The binder covers a patch of Profilin-P, from Physarum polycephalum, where exposed strands run between helices and hydrophobic side chains lie among lysines. Profilins are small actin-binding proteins.

Target sequence: SWQTYVDEQLVGTGQLDGAIIIGLDGNSWASKNLTLKAGEGQAIAALFKTPANVFASGITINGIKYMGIKGDSRSIYGKKGATGVATVITGQCILIGYYNEKQQPGNAALVVEKLADYLIENGY

Starting design, a helical minibinder of 82 residues: MTRLEALERLERELQALVERTGSARGLSPDALHELYDLFEAVNGGDTALRARFFAVLFVGRGEAARRALERILADIREEIRQ

Computed backbone of the complex, before any changes:
């Protein structure tokens, strides 16, 4: 299930403190330790249509603005101090992972990117 | 760290990037976090130089991107000399 991916392949790895999977319409499919405020899912989906905008607007999750440090057609990363978010789009959804100051950004991003690859390979 | 220390580290990091590929494409999230912090330390909240770096290195390609990176590096070197 989508919740199993969040629980086991994202947060359960220890490399992310919270995670959400949203559909391309911006609606949440599953989440743990992380929520989206109204409109945020749709704004994130819109960023993937013009990813360079993240460098000006940032990416906002649960009311917290993260400064864009990567934005391309596949991935958008945001930073706030030592914390951050890694977001990756697939054919049918967007994976969102939050990492705290005790977690390594590279390990956190790899976890999200790896699940995205698996989903894409399986037609999602 | 001091502003000068941040400038010197930024100079080294950007010089290595120019020599390796001339592009920030493929930089790890750890490297992106570090570069962001270095630019923040240099500018004290002024986003102009940081914004130039991230925009050029993620939307620029080829020799134009390399030359833009070299201009940023030249500005940093000028700051170090002051």
């Amino acid at each position: 299930s989508w919740q199993t991916y969040v629980d086991e392949q994202l947060v359960g790895t220890g490399q992310l403190d919270g995670a959400i999977i949203i559909g391309l319409d911006g609606n949440s499919w599953a989440s743990k330790n992380l929520t989206l405020k109204a409109g945020e899912g749709q704004a994130i989906a819109a960023l993937f249509k013009t990813p360079a905008n993240v460098f000006a607007s940032g990416i906002t999750i649960n009311g917290i603005k993260y400064m864009g440090i990567k934005g391309d057609s596949r991935s958008i990363y945001g930073k706030k101090g030592a914390t951050g978010v890694a977001t990756v789009i697939t054919g049918q959804c967007i994976l969102i992972g939050y990492y705290n100051e005790k977690q390594q950004p590279g390990n956190a991003a790899l976890v999200v990117e790896k699940l995205a690859d698996y989903l894409i390979e399986n037609g999602y | 760290m001091t502003r000068l220390e941040a400038l010197e580290r930024l100079e080294r990091e950007l010089q290595a990037l120019v020599e390796r590929t001339g592009s920030a494409r493929g930089l790890s999230p750890d490297a992106l976090h570090e570069l962001y912090d270095l630019f923040e330390a240099v500018n004290g909240g002024d986003t102009a130089l940081r914004a130039r770096f991230f925009a050029v290195l993620f939307v620029g390609r080829g020799e134009a991107a390399r030359r833009a990176l070299e201009r940023i590096l030249a500005d940093i070197r000028e700051e170090i000399r002051q």

Every structure and outcome here is a model's prediction, and none has been checked by experiment.

At the start, the binder's second helix lies across target Met67, Ile69, Tyr77 and Lys79 and reaches the helix carrying Pro105 and Gly106. The binder's third helix covers target Phe55. Each variant is made from, and compared with, the current lead, which is initially the starting design.

L27F/H33F replaces binder Leu27, a loop residue with no lasting target contact, and His33 in the second helix, which touches target Ile69, Lys79 and Pro105 and hydrogen-bonds to Tyr99. This variant is predicted to bind far more weakly than the lead. It cannot be placed reliably on the target, so contacts cannot show which replacement is responsible.

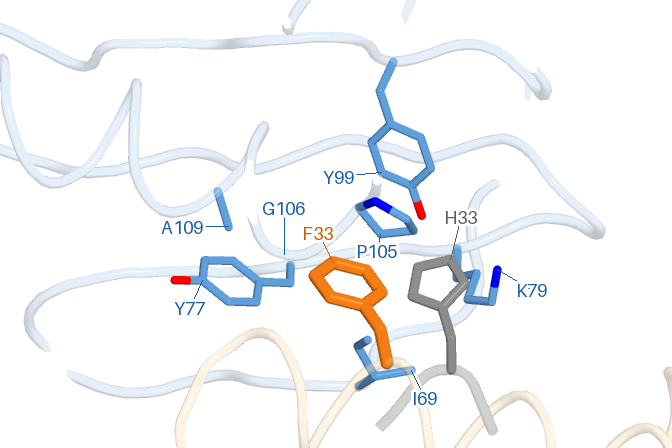
H33F near target Ile69, Lys79, Tyr99 and Pro105, with the old side chain gray, the new one orange and target residues blue. These views use one predicted model apiece and draw its polar contacts as dashes; the discussion ignores those that don't recur across predictions.

H33V/F54L/F58W changes the same histidine along with binder Phe54 and Phe58, both resting on target Phe55 and Ile69 from the third helix. These replacements make the design bind far worse in the model, with no dependable arrangement of the complex. Reshaping both helices at once may spoil their shared fit around Ile69.

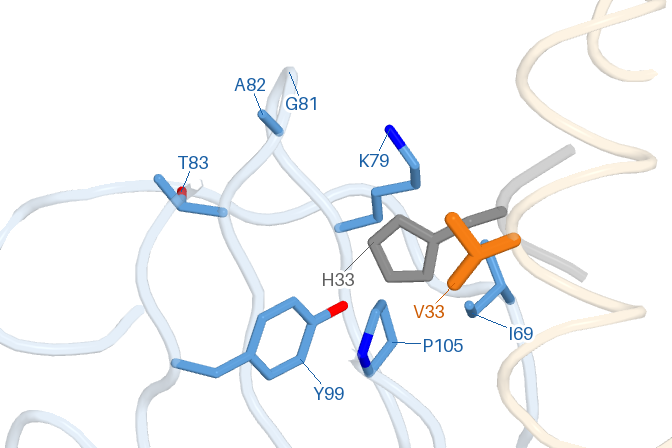
H33V beside target Ile69, Lys79, Tyr99 and Pro105.

P29M/Y36M/D37Y alters the second helix. Binder Pro29 sits against target Tyr77, Pro105, Gly106 and Ala109, binder Tyr36 lies on target Met67, Ile69 and Lys79, and binder Asp37 forms a salt bridge with that lysine. The combination sharply lowers predicted affinity and leaves the binding mode uncertain. Losing the charge pair, the aromatic ring or the rigid proline could each contribute.

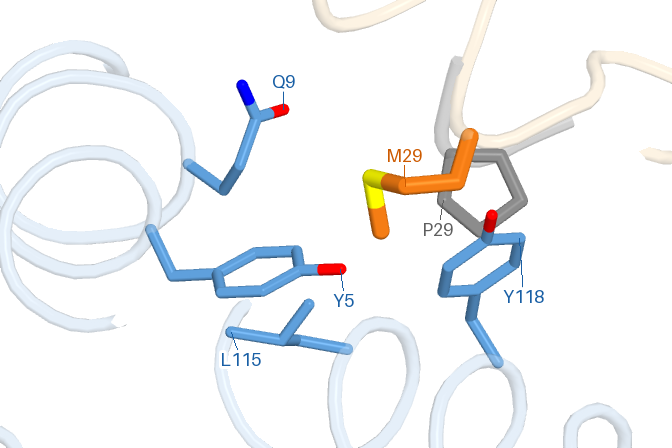
P29M with target Tyr5, Gln9, Leu115 and Tyr118, the old binder superimposed on the new pose.

P29Y/F54Y puts tyrosines in place of the binder's proline beside target Tyr77 and its phenylalanine over target Phe55 and Ile69. The variant is expected to bind about as strongly as the lead, and is not kept. Binder Tyr29 hydrogen-bonds to target Tyr99, binder Tyr54 to the backbone of target Phe55 and Gly68, and binder Arg50 to that of target Phe55 and Ala56. However, binder Leu32 leaves target Ile69, and binder Phe58 leaves target Lys70. The new bonds may only repay lost packing and the cost of stripping water from polar groups.

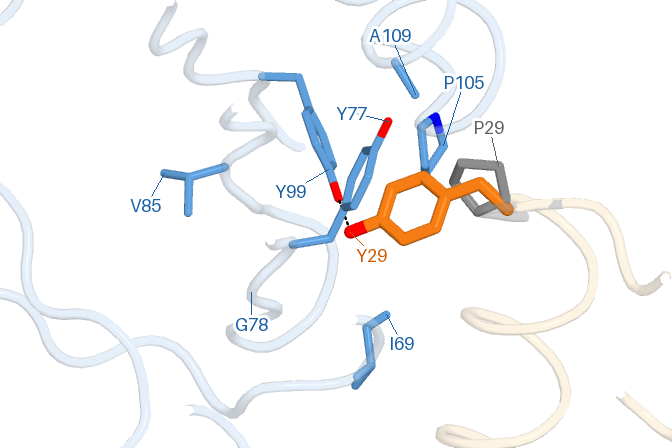
P29Y among target Ile69, Tyr77, Tyr99 and Pro105.

G26D/H33F/R50M replaces binder Gly26, in a loop without steady target contact, His33, the partner of target Tyr99, and Arg50, which only grazes target Met67 from the third helix. Together they make the modelled binding far better, and this variant becomes the current lead. Binder Phe33 gives up the hydrogen bond and lies against target Ile69, Tyr77, Lys79, Pro105 and Gly106. Binder Met50 and Ala51 settle on target Met67, and binder Val59 reaches target Phe55, though binder Pro29 loses some packing. Nonpolar side chains plausibly suit these surfaces, but no single replacement can be credited. The earlier loss with L27F/H33F now seems to reflect L27F or the different context.

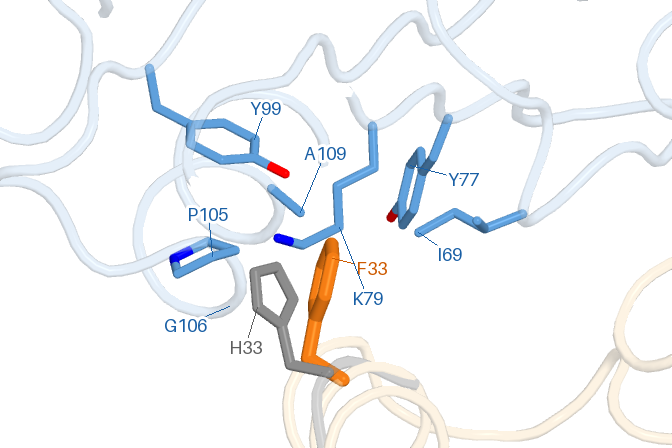
H33F with target Ile69, Tyr77, Lys79 and Pro105, the old binder overlaid on the new pose.

D30F/M50R changes binder Asp30, which brushes target Gly106 and Asn107 from the second helix, and Met50, which rests on target Met67. The pair greatly lowers computed affinity. Binder Phe30 covers target Gly106, Asn107 and Leu110, and the arginine still meets Met67, but binder Phe33 and Tyr36 both lose target Lys79, and the tyrosine also loses Met67. Packing gained at the edge may not offset this loosening at the centre.

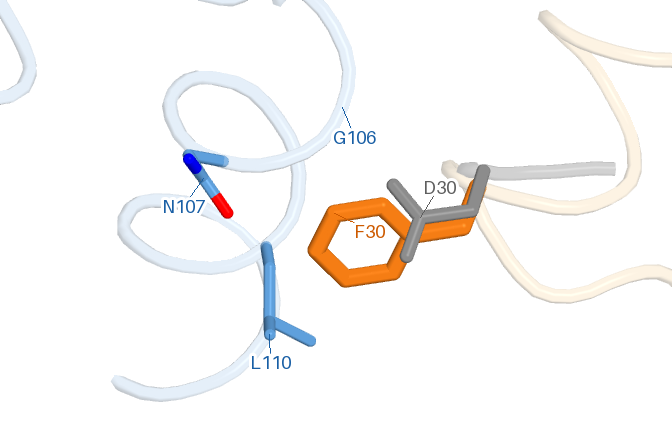
D30F beside target Gly106, Asn107 and Leu110.

L17Q/M50R/A55E replaces binder Leu17, off the interface in the first helix, Met50 on target Met67, and binder Ala55, which touches target Phe55 from the third helix. This variant is predicted to bind more weakly than the lead. The new arginine and glutamate keep those partners, and binder Arg25 gains a salt bridge to target Asp72, but binder Ala51 and Phe58 lose target Met67 and Ile69, respectively. Charge beside hydrophobic residues is a likely cost, although the glutamine could also disturb the binder's fold.

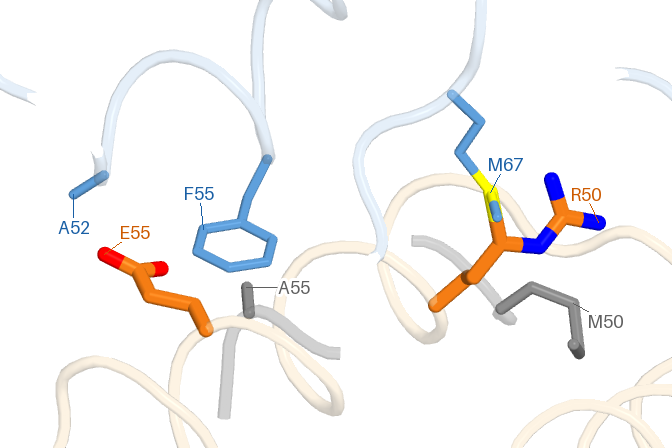
A55E and M50R with target Ala52, Phe55 and Met67.

D26G/D30F restores the binder's loop glycine, which has no steady partner, and replaces the aspartate skimming target Gly106 and Asn107. The replacements make the design bind slightly better in the model, and it becomes the current lead. Binder Phe30 again covers target Gly106, Asn107 and Leu110, while binder Phe58 slips off target Ile69. Since the phenylalanine is tolerated here, M50R looks the likelier cause of the loss with D30F/M50R.

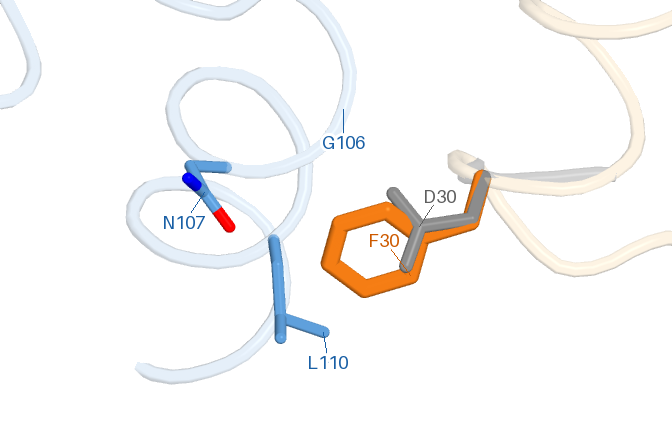
D30F facing target Gly106, Asn107 and Leu110.

L27D/Y36Q/F54Y changes the binder's noncontacting loop leucine, its tyrosine on target Met67, Ile69 and Lys79, and its phenylalanine on target Phe55 and Ile69. Predicted affinity falls steeply, and no trustworthy complex emerges. F54Y is tolerated alongside P29Y, so suspicion falls more on removing the ring of binder Tyr36 or putting a charge in place of Leu27.

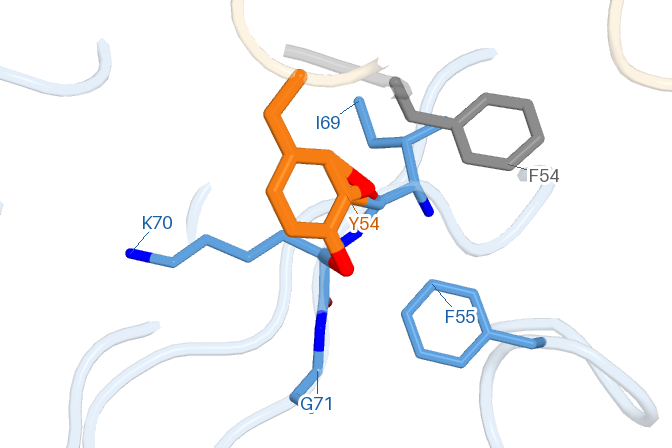
F54Y near target Phe55, Ile69, Lys70 and Gly71, the old binder superimposed on the new pose.

A55M/F58Y enlarges binder Ala55, on target Phe55, and binder Phe58, on target Phe55 and Lys70. The variant is expected to bind more weakly than the lead. Both new side chains keep the same partners, so the contacts do not explain the loss.

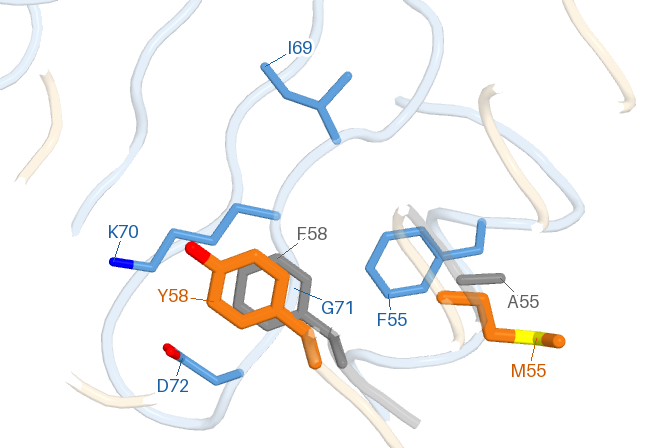
F58Y and A55M beside target Phe55, Ile69 and Lys70.

F30D/F33S removes two rings from the binder's second helix, one on target Gly106, Asn107 and Leu110, the other on target Ile69, Tyr77, Lys79, Pro105 and Gly106. This makes modelled binding slightly better, and the variant becomes the current lead. Binder Asp30 hydrogen-bonds to the backbone of target Gly106, and binder Ser33 touches target Lys79 and Pro105. Binder Tyr36 gains a hydrogen bond to the backbone of target Gly81. The smaller residues may let the helix settle where these bonds compensate for lost packing.

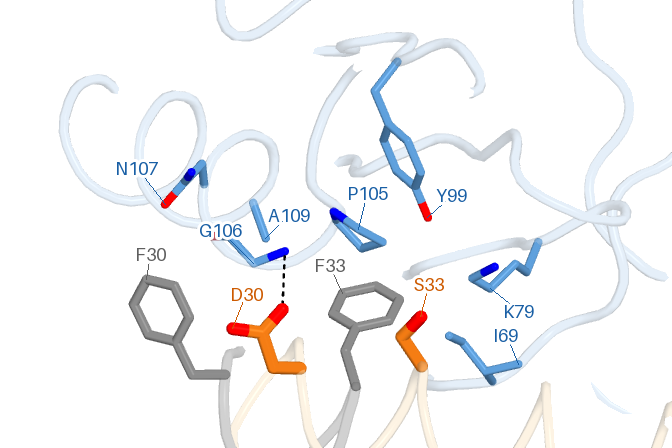
F33S and F30D with target Lys79, Pro105, Gly106 and Asn107.

P29D/M50R/A55R puts charges at binder Pro29, which touches target Tyr77 and Ala109, and at binder Met50 and Ala55, which touch target Met67 and Phe55, respectively. The set lowers computed affinity by a wide margin, and the binder's placement becomes unreliable. All three sites face largely nonpolar surface, which probably offers charged groups little in exchange for water.

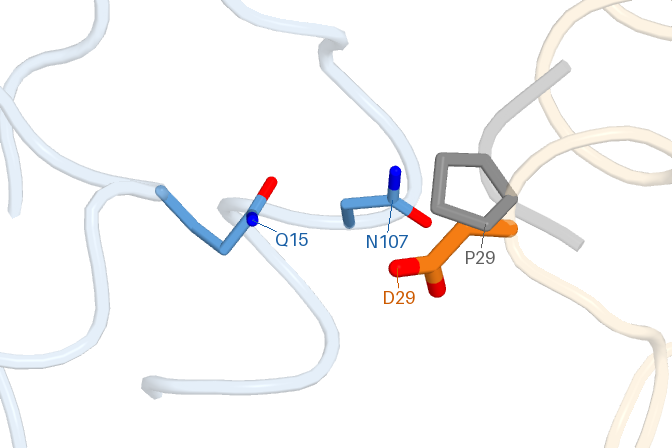
P29D with target Gln15 and Asn107, the old binder overlaid on the new pose.

L32Y/D37Q/V59Y replaces binder Leu32 on target Lys70, binder Asp37 paired with target Lys79, and binder Val59 on target Ala52 and Phe55. This variant is predicted to bind far more weakly than the lead, with no well-defined docking position. Glutamine cannot keep the salt bridge, and the tyrosines may crowd their sites, but these effects cannot be separated.

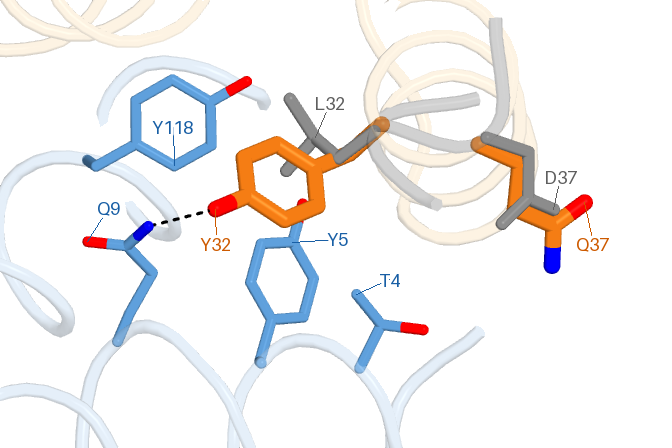
L32Y and D37Q with target Thr4, Tyr5, Gln9 and Tyr118, the old binder superimposed on the new pose.

A55E/F58Y returns to the binder's alanine and phenylalanine around target Phe55, the latter also touching target Lys70. The replacements make the design bind worse in the model. Both keep their partners and binder Pro29 regains target Gly106, but binder Val59 loses target Phe55. Larger or more polar groups may fit poorly around that ring, which would also agree with A55M/F58Y.

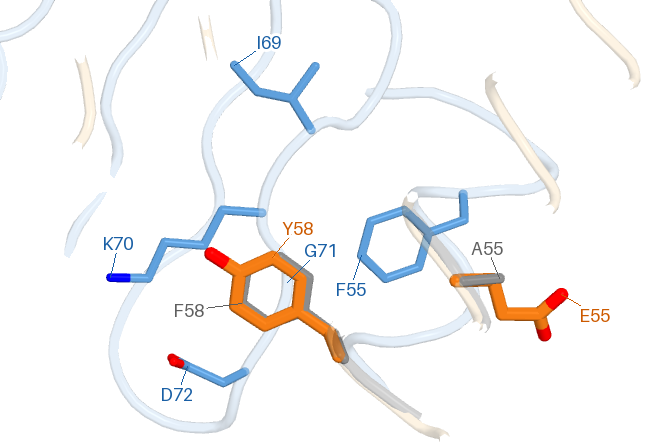
F58Y and A55E beside target Phe55, Ile69 and Lys70.

P29T/L32Y/F58V changes the binder's proline on target Tyr77 and Ala109, its leucine on target Lys70, and its phenylalanine on target Phe55 and Lys70. The combination greatly lowers predicted affinity, and the complex is too uncertain for its contacts to be read. Valine may leave target Phe55 poorly covered, though either other replacement could matter as much.

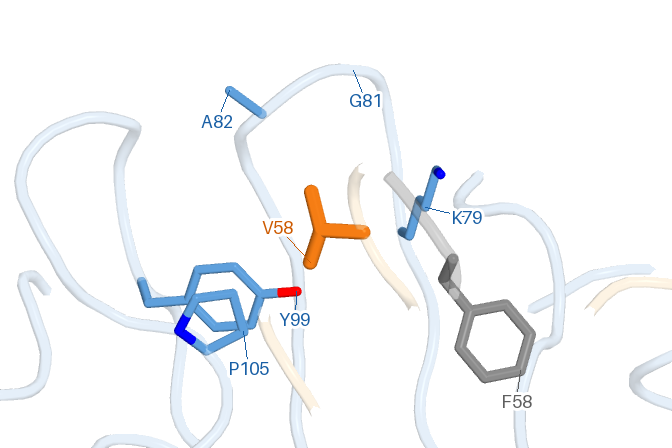
F58V with target Lys79, Gly81, Tyr99 and Pro105, the old binder overlaid on the new pose.

M50A/E63P shortens binder Met50, on target Met67, and replaces binder Glu63, off the interface in the fourth helix. The variant is expected to bind about as strongly as the lead, which stays in place. Binder Ala50 still touches target Met67, joined by binder Thr47 and Phe54, while binder Ser33 loses target Lys79. This suggests that avoiding arginine at position 50 matters more than having methionine's length.

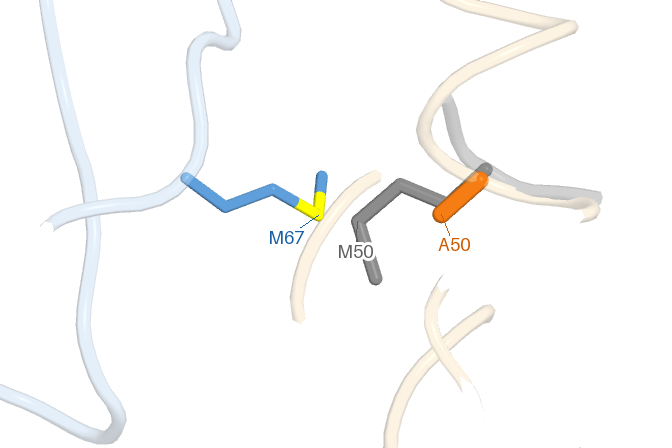
M50A next to target Met67.

L32M/A55V makes conservative replacements at binder Leu32, on target Lys70, and binder Ala55, on target Phe55. They make modelled binding far worse. Both keep their partners, binder Met32 adds target Ile69, and binder Ser33 hydrogen-bonds to target Lys79. However, binder Tyr36 loses its bond to target Gly81, and binder Phe58 leaves target Lys70. The branched valine or the longer methionine may shift the helices out of their favored position.

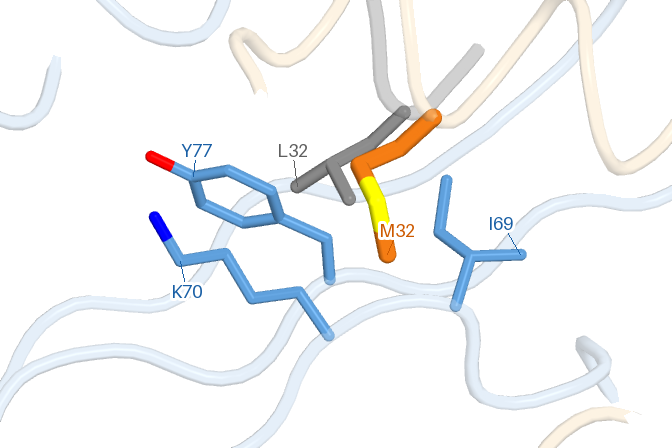
L32M among target Ile69, Lys70 and Tyr77.

The best design overall is the lead produced by F30D/F33S. Because positions 26 and 30 have reverted, it differs from the start only by H33S/R50M. It is predicted to bind far better than the starting design, and its interface is modelled with confidence.

Final sequence: MTRLEALERLERELQALVERTGSARGLSPDALSELYDLFEAVNGGDTALMARFFAVLFVGRGEAARRALERILADIREEIRQ

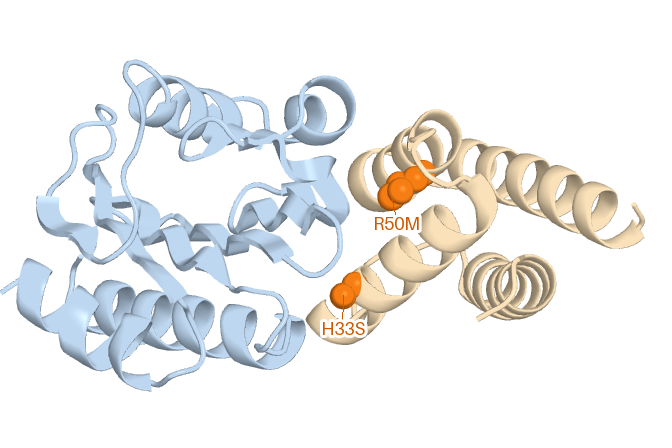
The whole final complex, with the target pale blue, the binder pale orange and the side chains that differ from the start as orange spheres.

The predictions favor a binder whose third helix offers this target a close-fitting nonpolar face. Binder Phe54, Ala55, Phe58 and Val59 surround target Phe55, and an uncharged residue at binder position 50, methionine or alanine, meets target Met67. Along the second helix they favor packing combined with polar anchors: binder Pro29 on target Tyr77 and Ala109, binder Leu32 on target Lys70, binder Tyr36 across target Met67 and Ile69 with a bond to the Gly81 backbone, and binder Asp37 paired with target Lys79. Binder positions 30 and 33 are more permissive, accepting a pair of phenylalanines or, slightly better, aspartate and serine.

The predictions disfavor variants that restore arginine at binder position 50, enlarge Ala55, or replace Leu27, Leu32, Tyr36, Asp37 or Phe58. Each of those changes comes bundled with others, so the individual preferences remain inferences. Added bulk or extra hydrogen bonds do not by themselves raise predicted affinity, particularly where existing packing is lost.